Side-chain changes in a nanobody against a Flavobacterium KTSC domain protein

The target was a KTSC domain-containing protein from Flavobacterium sp., possibly one domain of it, and the binder was a 125-residue nanobody.

Target sequence: MKIFYTLLLLFLISNNSYSQNNCDQLPYSFSSYNEALKLVGNAKFSFVDYLNTSKSTVIQGAKYYSCDNKSGFMIIGVNNQRYIHQGVPINVWNNFKTAGSFGSFYNIYIKNNYQLSLK

Starting nanobody: DVQLVESGGGSVQAGGSLRLSCAASGKNFRIFAMGWFRQAPGKEREGVAAGIAYMDITYYADSVKGRFTVSLDNAENTVYLQMNSLKPEDTALYYCAATERPQWRYLKPEVYDYWGQGTQVTVSS

Co-folded model of the target and the binder:
Amino acid sequence: MKIFYTLLLLFLISNNSYSQNNCDQLPYSFSSYNEALKLVGNAKFSFVDYLNTSKSTVIQGAKYYSCDNKSGFMIIGVNNQRYIHQGVPINVWNNFKTAGSFGSFYNIYIKNNYQLSLK
Amino acid sequence: DVQLVESGGGSVQAGGSLRLSCAASGKNFRIFAMGWFRQAPGKEREGVAAGIAYMDITYYADSVKGRFTVSLDNAENTVYLQMNSLKPEDTALYYCAATERPQWRYLKPEVYDYWGQGTQVTVSS
């Protein structure tokens, strides 16, 4: 009876780690785009940053999420749709924030290069 | 298929240095990141150092920061590990690993797709 209780507790702790507490506990691949948006959007990251896109009609905001200040996820609004990218290096994010055209930078350097890993 | 071949392992006295290298080869692959892992007898494989290809971004385990330097020759698909001030605790089988996909947590073995056979590093007191 105590052995079953201990195993169940360990199992519950392990299962709860992926979605709610720490970005280190996120899965290495996702079952869908919607799962990724939910899990990344709700996880705790050590670095979170925003792109102010008030001067762009195509790019409707971008948010960067990193566990280590070196690589991270980016969630971006483009033409009324949300997209999520993974493995975006922080120097790419910093260059994006200072781009003369957010739309052009995204299309050239980000859109096809940092795709989410799906199961 | 991608093949990773490590070299440069050996035996040194504490305080010494070694330089490991790992060349990646294969058809129609593009390395995104490469890393070094190590496994001592009876222990889990652990991340040591990693780097992203064509970028000045590197990762180090706390135990090796300031002593080890990872570098990539992007044209040759080759990663190096310069190991200075070696300690007996650095004794392990050292593995090279590579991924073609953008990842995060590059010191975690789960993010790598390809692995070398390993090269032994032994540091005597």

The site on the target combined helix residues (Cys23, Asp24, Asn91, Val92), strand residues (Ser71, Phe73, Gln86, Gly87, Pro89) and loops bearing Tyr28, Lys70 and Tyr114. Numbering is sequential along each chain and follows no antibody scheme.

All structures and binding effects here were calculated, and only experiments could confirm them. Each mutant was made from the best nanobody so far, the template, and compared with it.

The first mutant was Y59R in CDR2, where Tyr59 lay against target Lys70 and hydrogen bonded to Ser71. Predicted affinity fell sharply. The model could not place the nanobody reliably, perhaps because a positive charge sat badly beside the lysine.

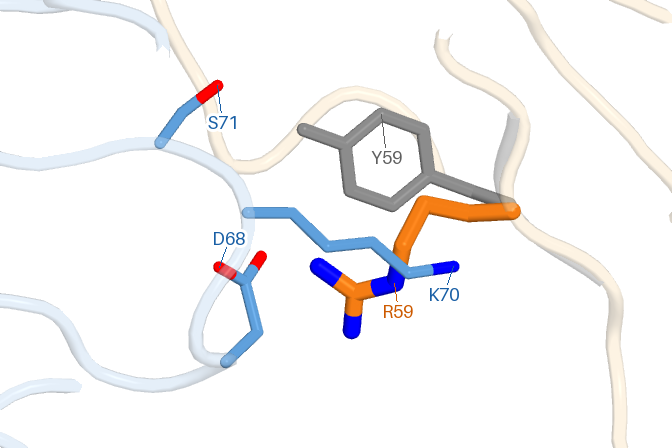
Y59R laid onto the template's pose, with the old side chain gray, the new one orange, and target Asp68, Lys70 and Ser71 blue. Here and below, any dashes link polar atoms that lie close in one sampled model; some don't hold up in repeat predictions, and the text doesn't count them.

I57L changed a nearby CDR2 residue that touched target Lys70 and Pro89. It was predicted to impair binding, and the pose became uncertain. Leucine is the same size but branches farther from the backbone, so shape may have mattered.

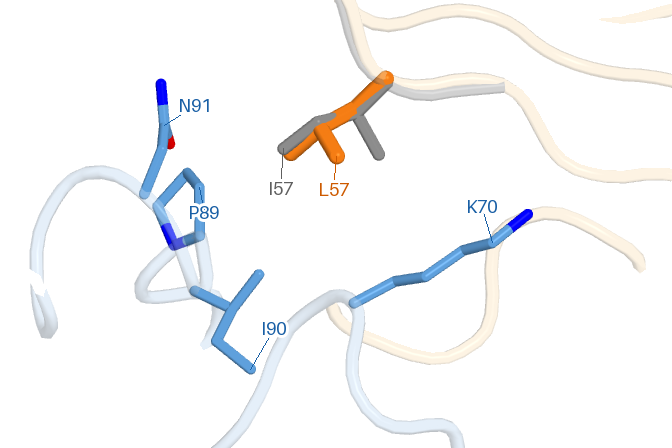
I57L near target Lys70, Pro89, Ile90 and Asn91.

In CDR3, P102N replaced a proline that rested on target Gly87 and Tyr114 and made a backbone hydrogen bond to Gln86. The result was a large predicted loss, with no dependable binding mode. The amide may have been too bulky for a spot so near the target's main chain.

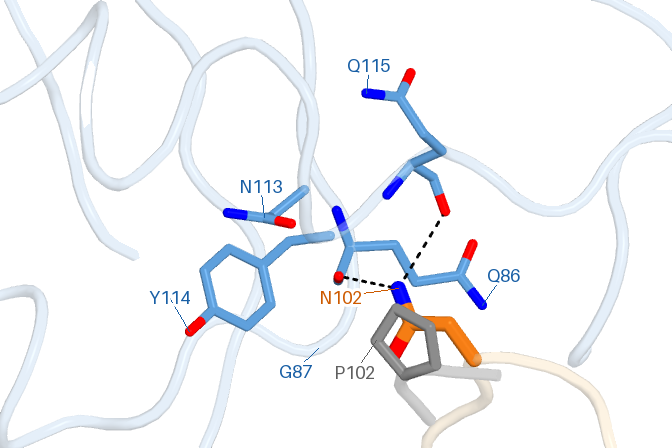
P102N beside target Gln86, Gly87 and Tyr114.

I57M put methionine in place of the isoleucine touching target Lys70 and Pro89. Computed binding went far down, and the pose was again doubtful. With both hydrophobic substitutes losing, isoleucine's compact, beta-branched shape seemed to count.

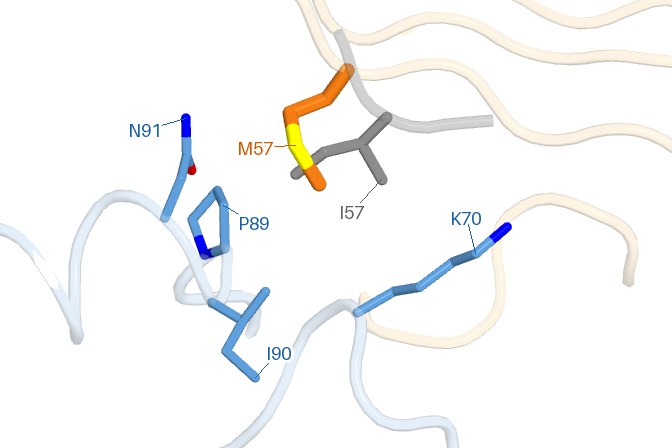
I57M near target Lys70, Pro89, Ile90 and Asn91.

Y59H offered a smaller ring where tyrosine met target Lys70 and Ser71. It was predicted to be severely damaging, leaving no trustworthy complex. A more polar ring may have made a poorer surface for the lysine's hydrocarbon stem.

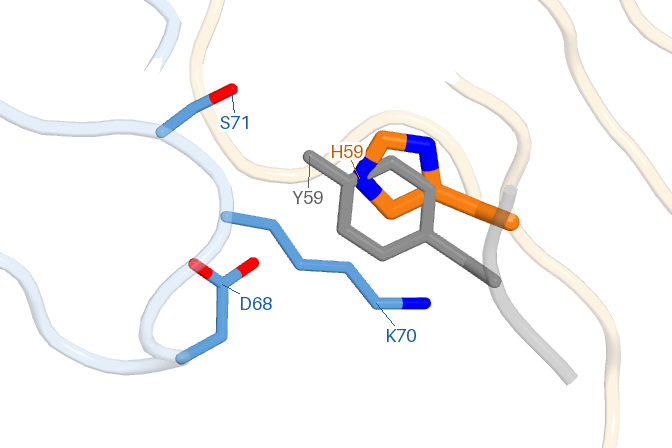
Y59H with target Asp68, Lys70 and Ser71.

P102T introduced threonine at the proline lying over target Gly87 and Tyr114. Predicted affinity dropped steeply, and the nanobody's placement was unresolved. Like asparagine, the branched side chain may have crowded this spot.

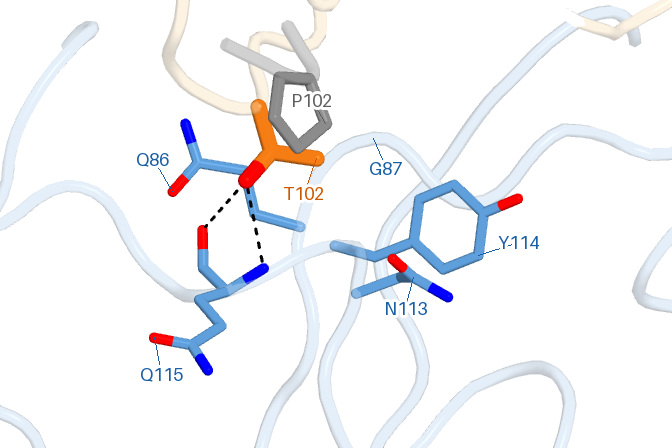
P102T beside target Gln86, Gly87 and Tyr114.

F32L, in CDR1, removed a ring that leaned on target Tyr114. This brought a large predicted gain, and the mutant became the template. Leu32 itself held no consistent contact, but binder Met55 reached target Val92, and binder Gln103 hydrogen bonded to the Tyr28 backbone and, through its own backbone, to Ser71. The binder's Tyr59 and Arg101 lost their hydrogen bonds to target Ser71 and Ser117, and its Trp104 left Leu26. Possibly the smaller residue let the loops settle better.

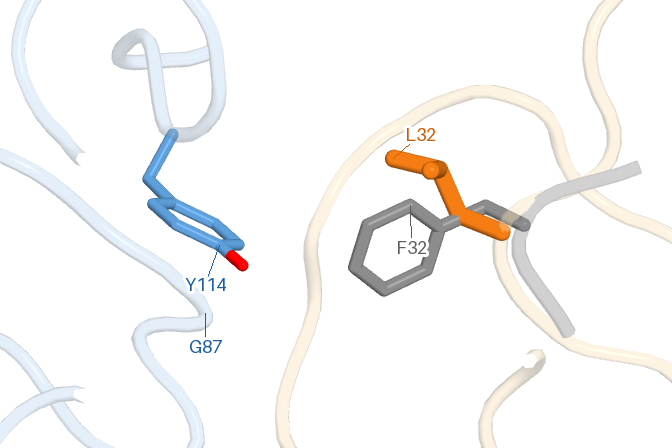
F32L near target Gly87 and Tyr114.

Q103G deleted the CDR3 side chain now bonded to the target's Tyr28 backbone. Computed binding went down heavily. Glycine kept the backbone bond to target Ser71 but not the Tyr28 bond. Binder Trp104 regained target Leu26, while Lys108 lost Tyr28 and Arg105 lost a bond to the Pro27 backbone. The glutamine probably helped anchor the loop.

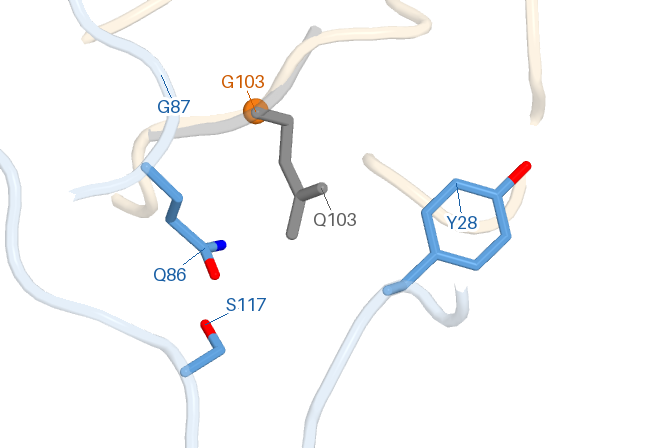
Q103G among target Tyr28, Gln86, Gly87 and Ser117.

M55Y changed the CDR2 methionine covering target Pro89 and Val92. It was predicted to improve binding and was carried forward. Tyrosine kept both contacts and added target Asn91, which binder Ile57 also reached. Binder Trp104 traded target Phe73 for Asp24, and Lys108 left Tyr28. A broad ring plausibly covered this largely nonpolar patch better.

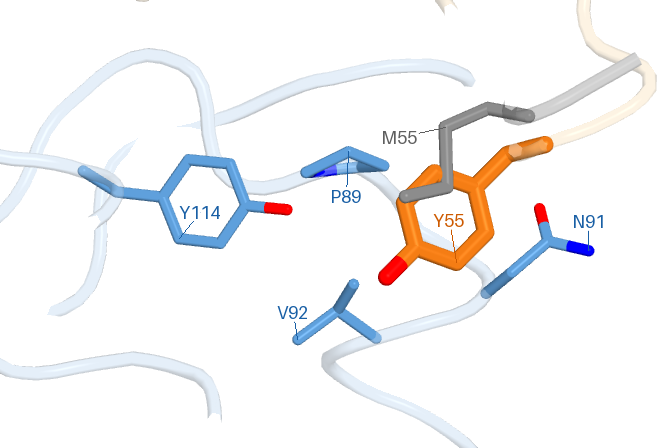
M55Y with target Pro89, Asn91, Val92 and Tyr114.

R105Y replaced a CDR3 arginine that lay against target Tyr28 and hydrogen bonded to the backbones of Asp24, Leu26 and Pro27. Predicted affinity rose, making this the new template. Tyr105 only grazed target Tyr28 and Asp68. However, binder Gln103 now leaned on Tyr28 and bonded to Gln86, and Trp104 touched Leu26. Binder Ile57 left target Asn91, and hydrogen bonds from Tyr59 to Asp68 and Pro102 to Gln86 disappeared. The benefit may have come from neighbors fitting better, since tyrosine's own contacts did not explain it.

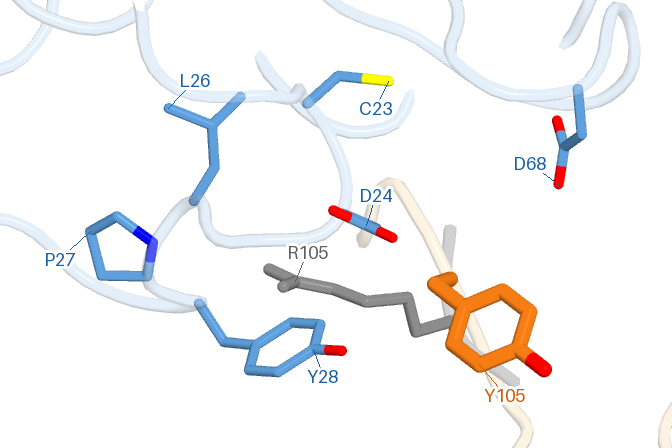
R105Y near target Asp24, Leu26, Pro27, Tyr28 and Asp68.

Q103G was then tested on this template, where the glutamine engaged target Tyr28, Ser71 and Gln86. A large predicted loss followed. Glycine retained only the Ser71 backbone bond, and binder Trp104 lost a hydrogen bond to the target's Pro27 backbone. The Tyr59 and Pro102 bonds returned but apparently could not compensate for the missing amide and a more flexible loop.

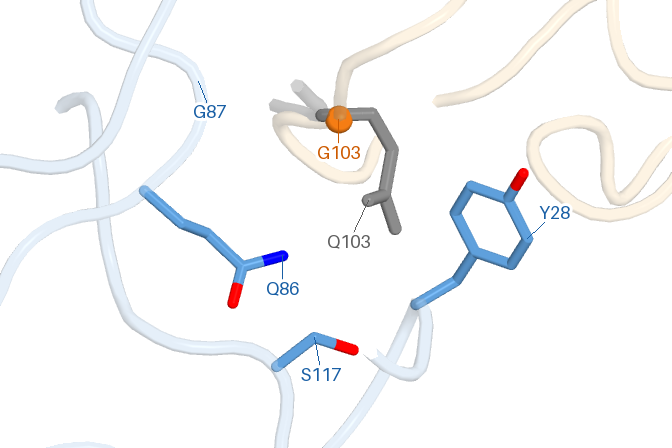
Q103G on the later template, among target Tyr28, Gln86, Gly87 and Ser117.

Y105N exchanged the ring brushing target Tyr28 and Asp68 for a small amide. Computed binding went down, even though Asn105 touched and hydrogen bonded to Tyr28 and binder Tyr59 bonded to Asp68. Binder Trp104 again lost its bond to the target's Pro27 backbone, which may have outweighed those additions.

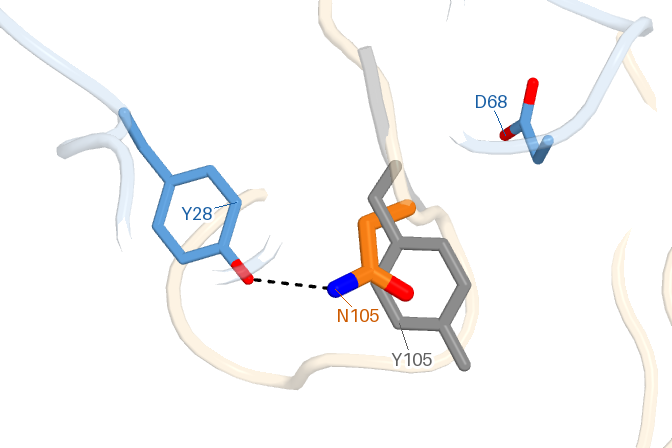
Y105N beside target Tyr28 and Asp68.

Y55K placed lysine where tyrosine spanned target Pro89, Asn91 and Val92. The change was predicted to be highly damaging, and no reliable pose emerged. Unlike methionine or tyrosine, lysine would bring a charge that is probably costly to bury there.

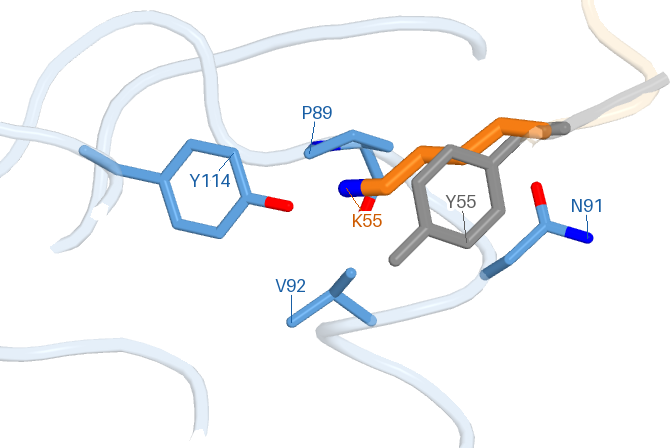
Y55K laid onto the template's pose, near target Pro89, Asn91 and Val92.

E110A shortened a CDR3 glutamate resting against target Tyr28. It was predicted to be tolerated, with about the same binding, and the template stayed. Alanine made no lasting contact, suggesting that the glutamate had contributed little.

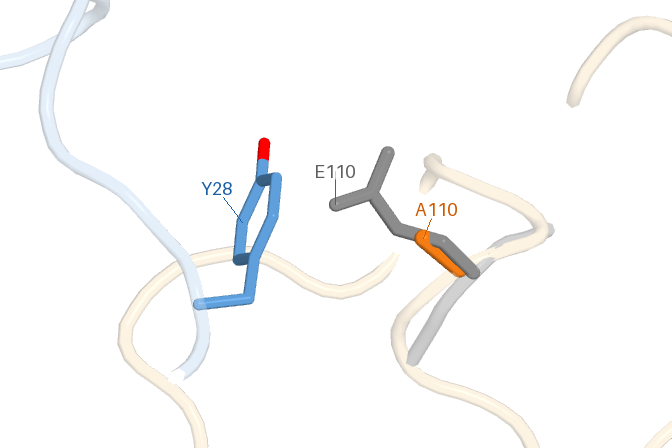
E110A beside target Tyr28.

Y59G stripped away the ring lying along target Lys70. Predicted affinity fell. Glycine hardly reached the lysine, although binder Ile57 picked up target Asn91 and Tyr105 settled against Asp68. The ring's surface was probably missed. The loss was milder than with arginine or histidine, but those had been tested on a different template.

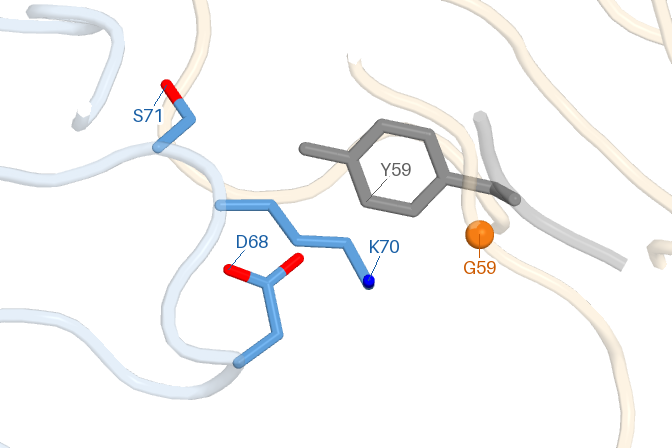
Y59G with target Asp68, Lys70 and Ser71.

R101D reversed the charge of a CDR3 residue that by now only skimmed target Ser117. It was predicted to impair binding greatly, and the pose became unreliable. So faint a contact did not explain this; the arginine may have supported the loop's shape or charge balance.

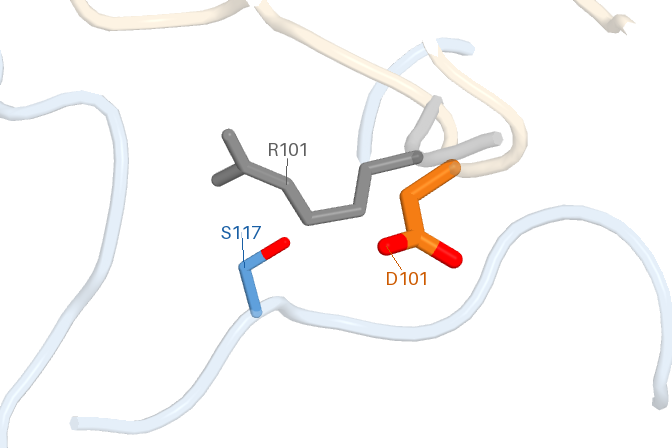
R101D laid onto the template's pose, near target Ser117.

P102S put serine at the proline still touching target Gly87 and Tyr114. Computed binding was essentially unchanged, and proline was kept. Serine preserved both contacts and hydrogen bonded to the target's Gln86 backbone. It may have fitted because it is smaller than asparagine or threonine, though the template had also changed since those mutants.

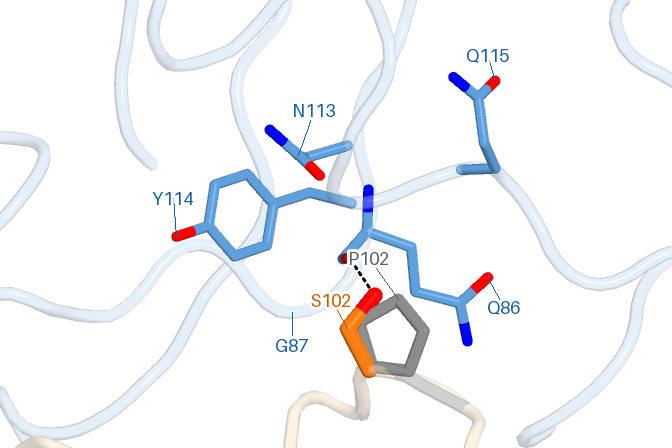
P102S beside target Gln86, Gly87 and Tyr114.

L32Y installed an aromatic ring where the CDR1 leucine lightly brushed target Asn113. Predicted affinity fell a long way, with no convincing pose. Since phenylalanine had also fared much worse than leucine, a ring here probably hindered the fit.

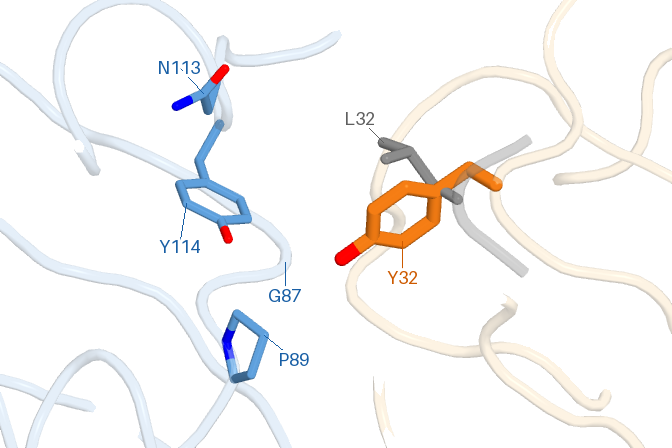
L32Y near target Gly87, Pro89, Asn113 and Tyr114.

The best design overall was F32L+M55Y+R105Y, which showed a large predicted gain over the start and had a confidently modelled interface.

Final nanobody: DVQLVESGGGSVQAGGSLRLSCAASGKNFRILAMGWFRQAPGKEREGVAAGIAYYDITYYADSVKGRFTVSLDNAENTVYLQMNSLKPEDTALYYCAATERPQWYYLKPEVYDYWGQGTQVTVSS

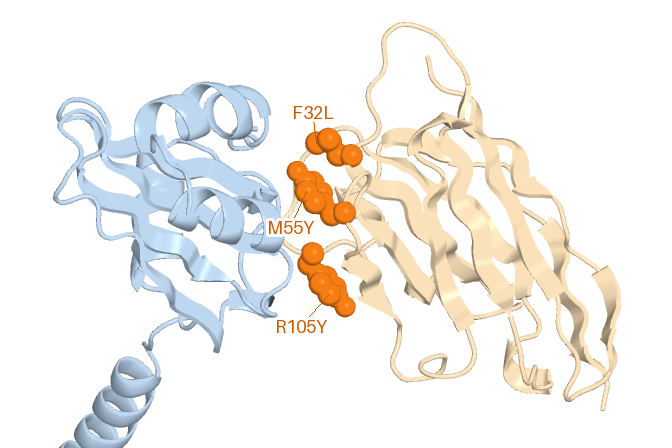
The final complex, with the target pale blue, the nanobody pale orange and the changed side chains as orange spheres.

For this target, the predictions favored an interface carried by CDR2 and CDR3. In CDR2, that meant a broad, uncharged ring at 55 over target Pro89, Asn91 and Val92, with isoleucine at 57 and tyrosine at 59 against Lys70. In CDR3, it meant a compact proline or serine at 102 over target Gly87 and Tyr114, and glutamine at 103 hydrogen bonding to Gln86 and the Tyr28 backbone. Binder Trp104, though never varied, made extensive contact with target Cys23, Asp24, Leu26, Tyr28 and Phe73. Leucine at 32, arginine at 101 and tyrosine at 105 were preferred despite little direct contact, while position 110 accepted alanine.

The predictions argued against aromatic rings at 32, lysine at 55, leucine or methionine at 57, and arginine, histidine or glycine at 59. They also disfavored aspartate at 101, asparagine or threonine at 102, glycine at 103, and arginine or asparagine at 105, where extra hydrogen bonds did not bring better computed binding.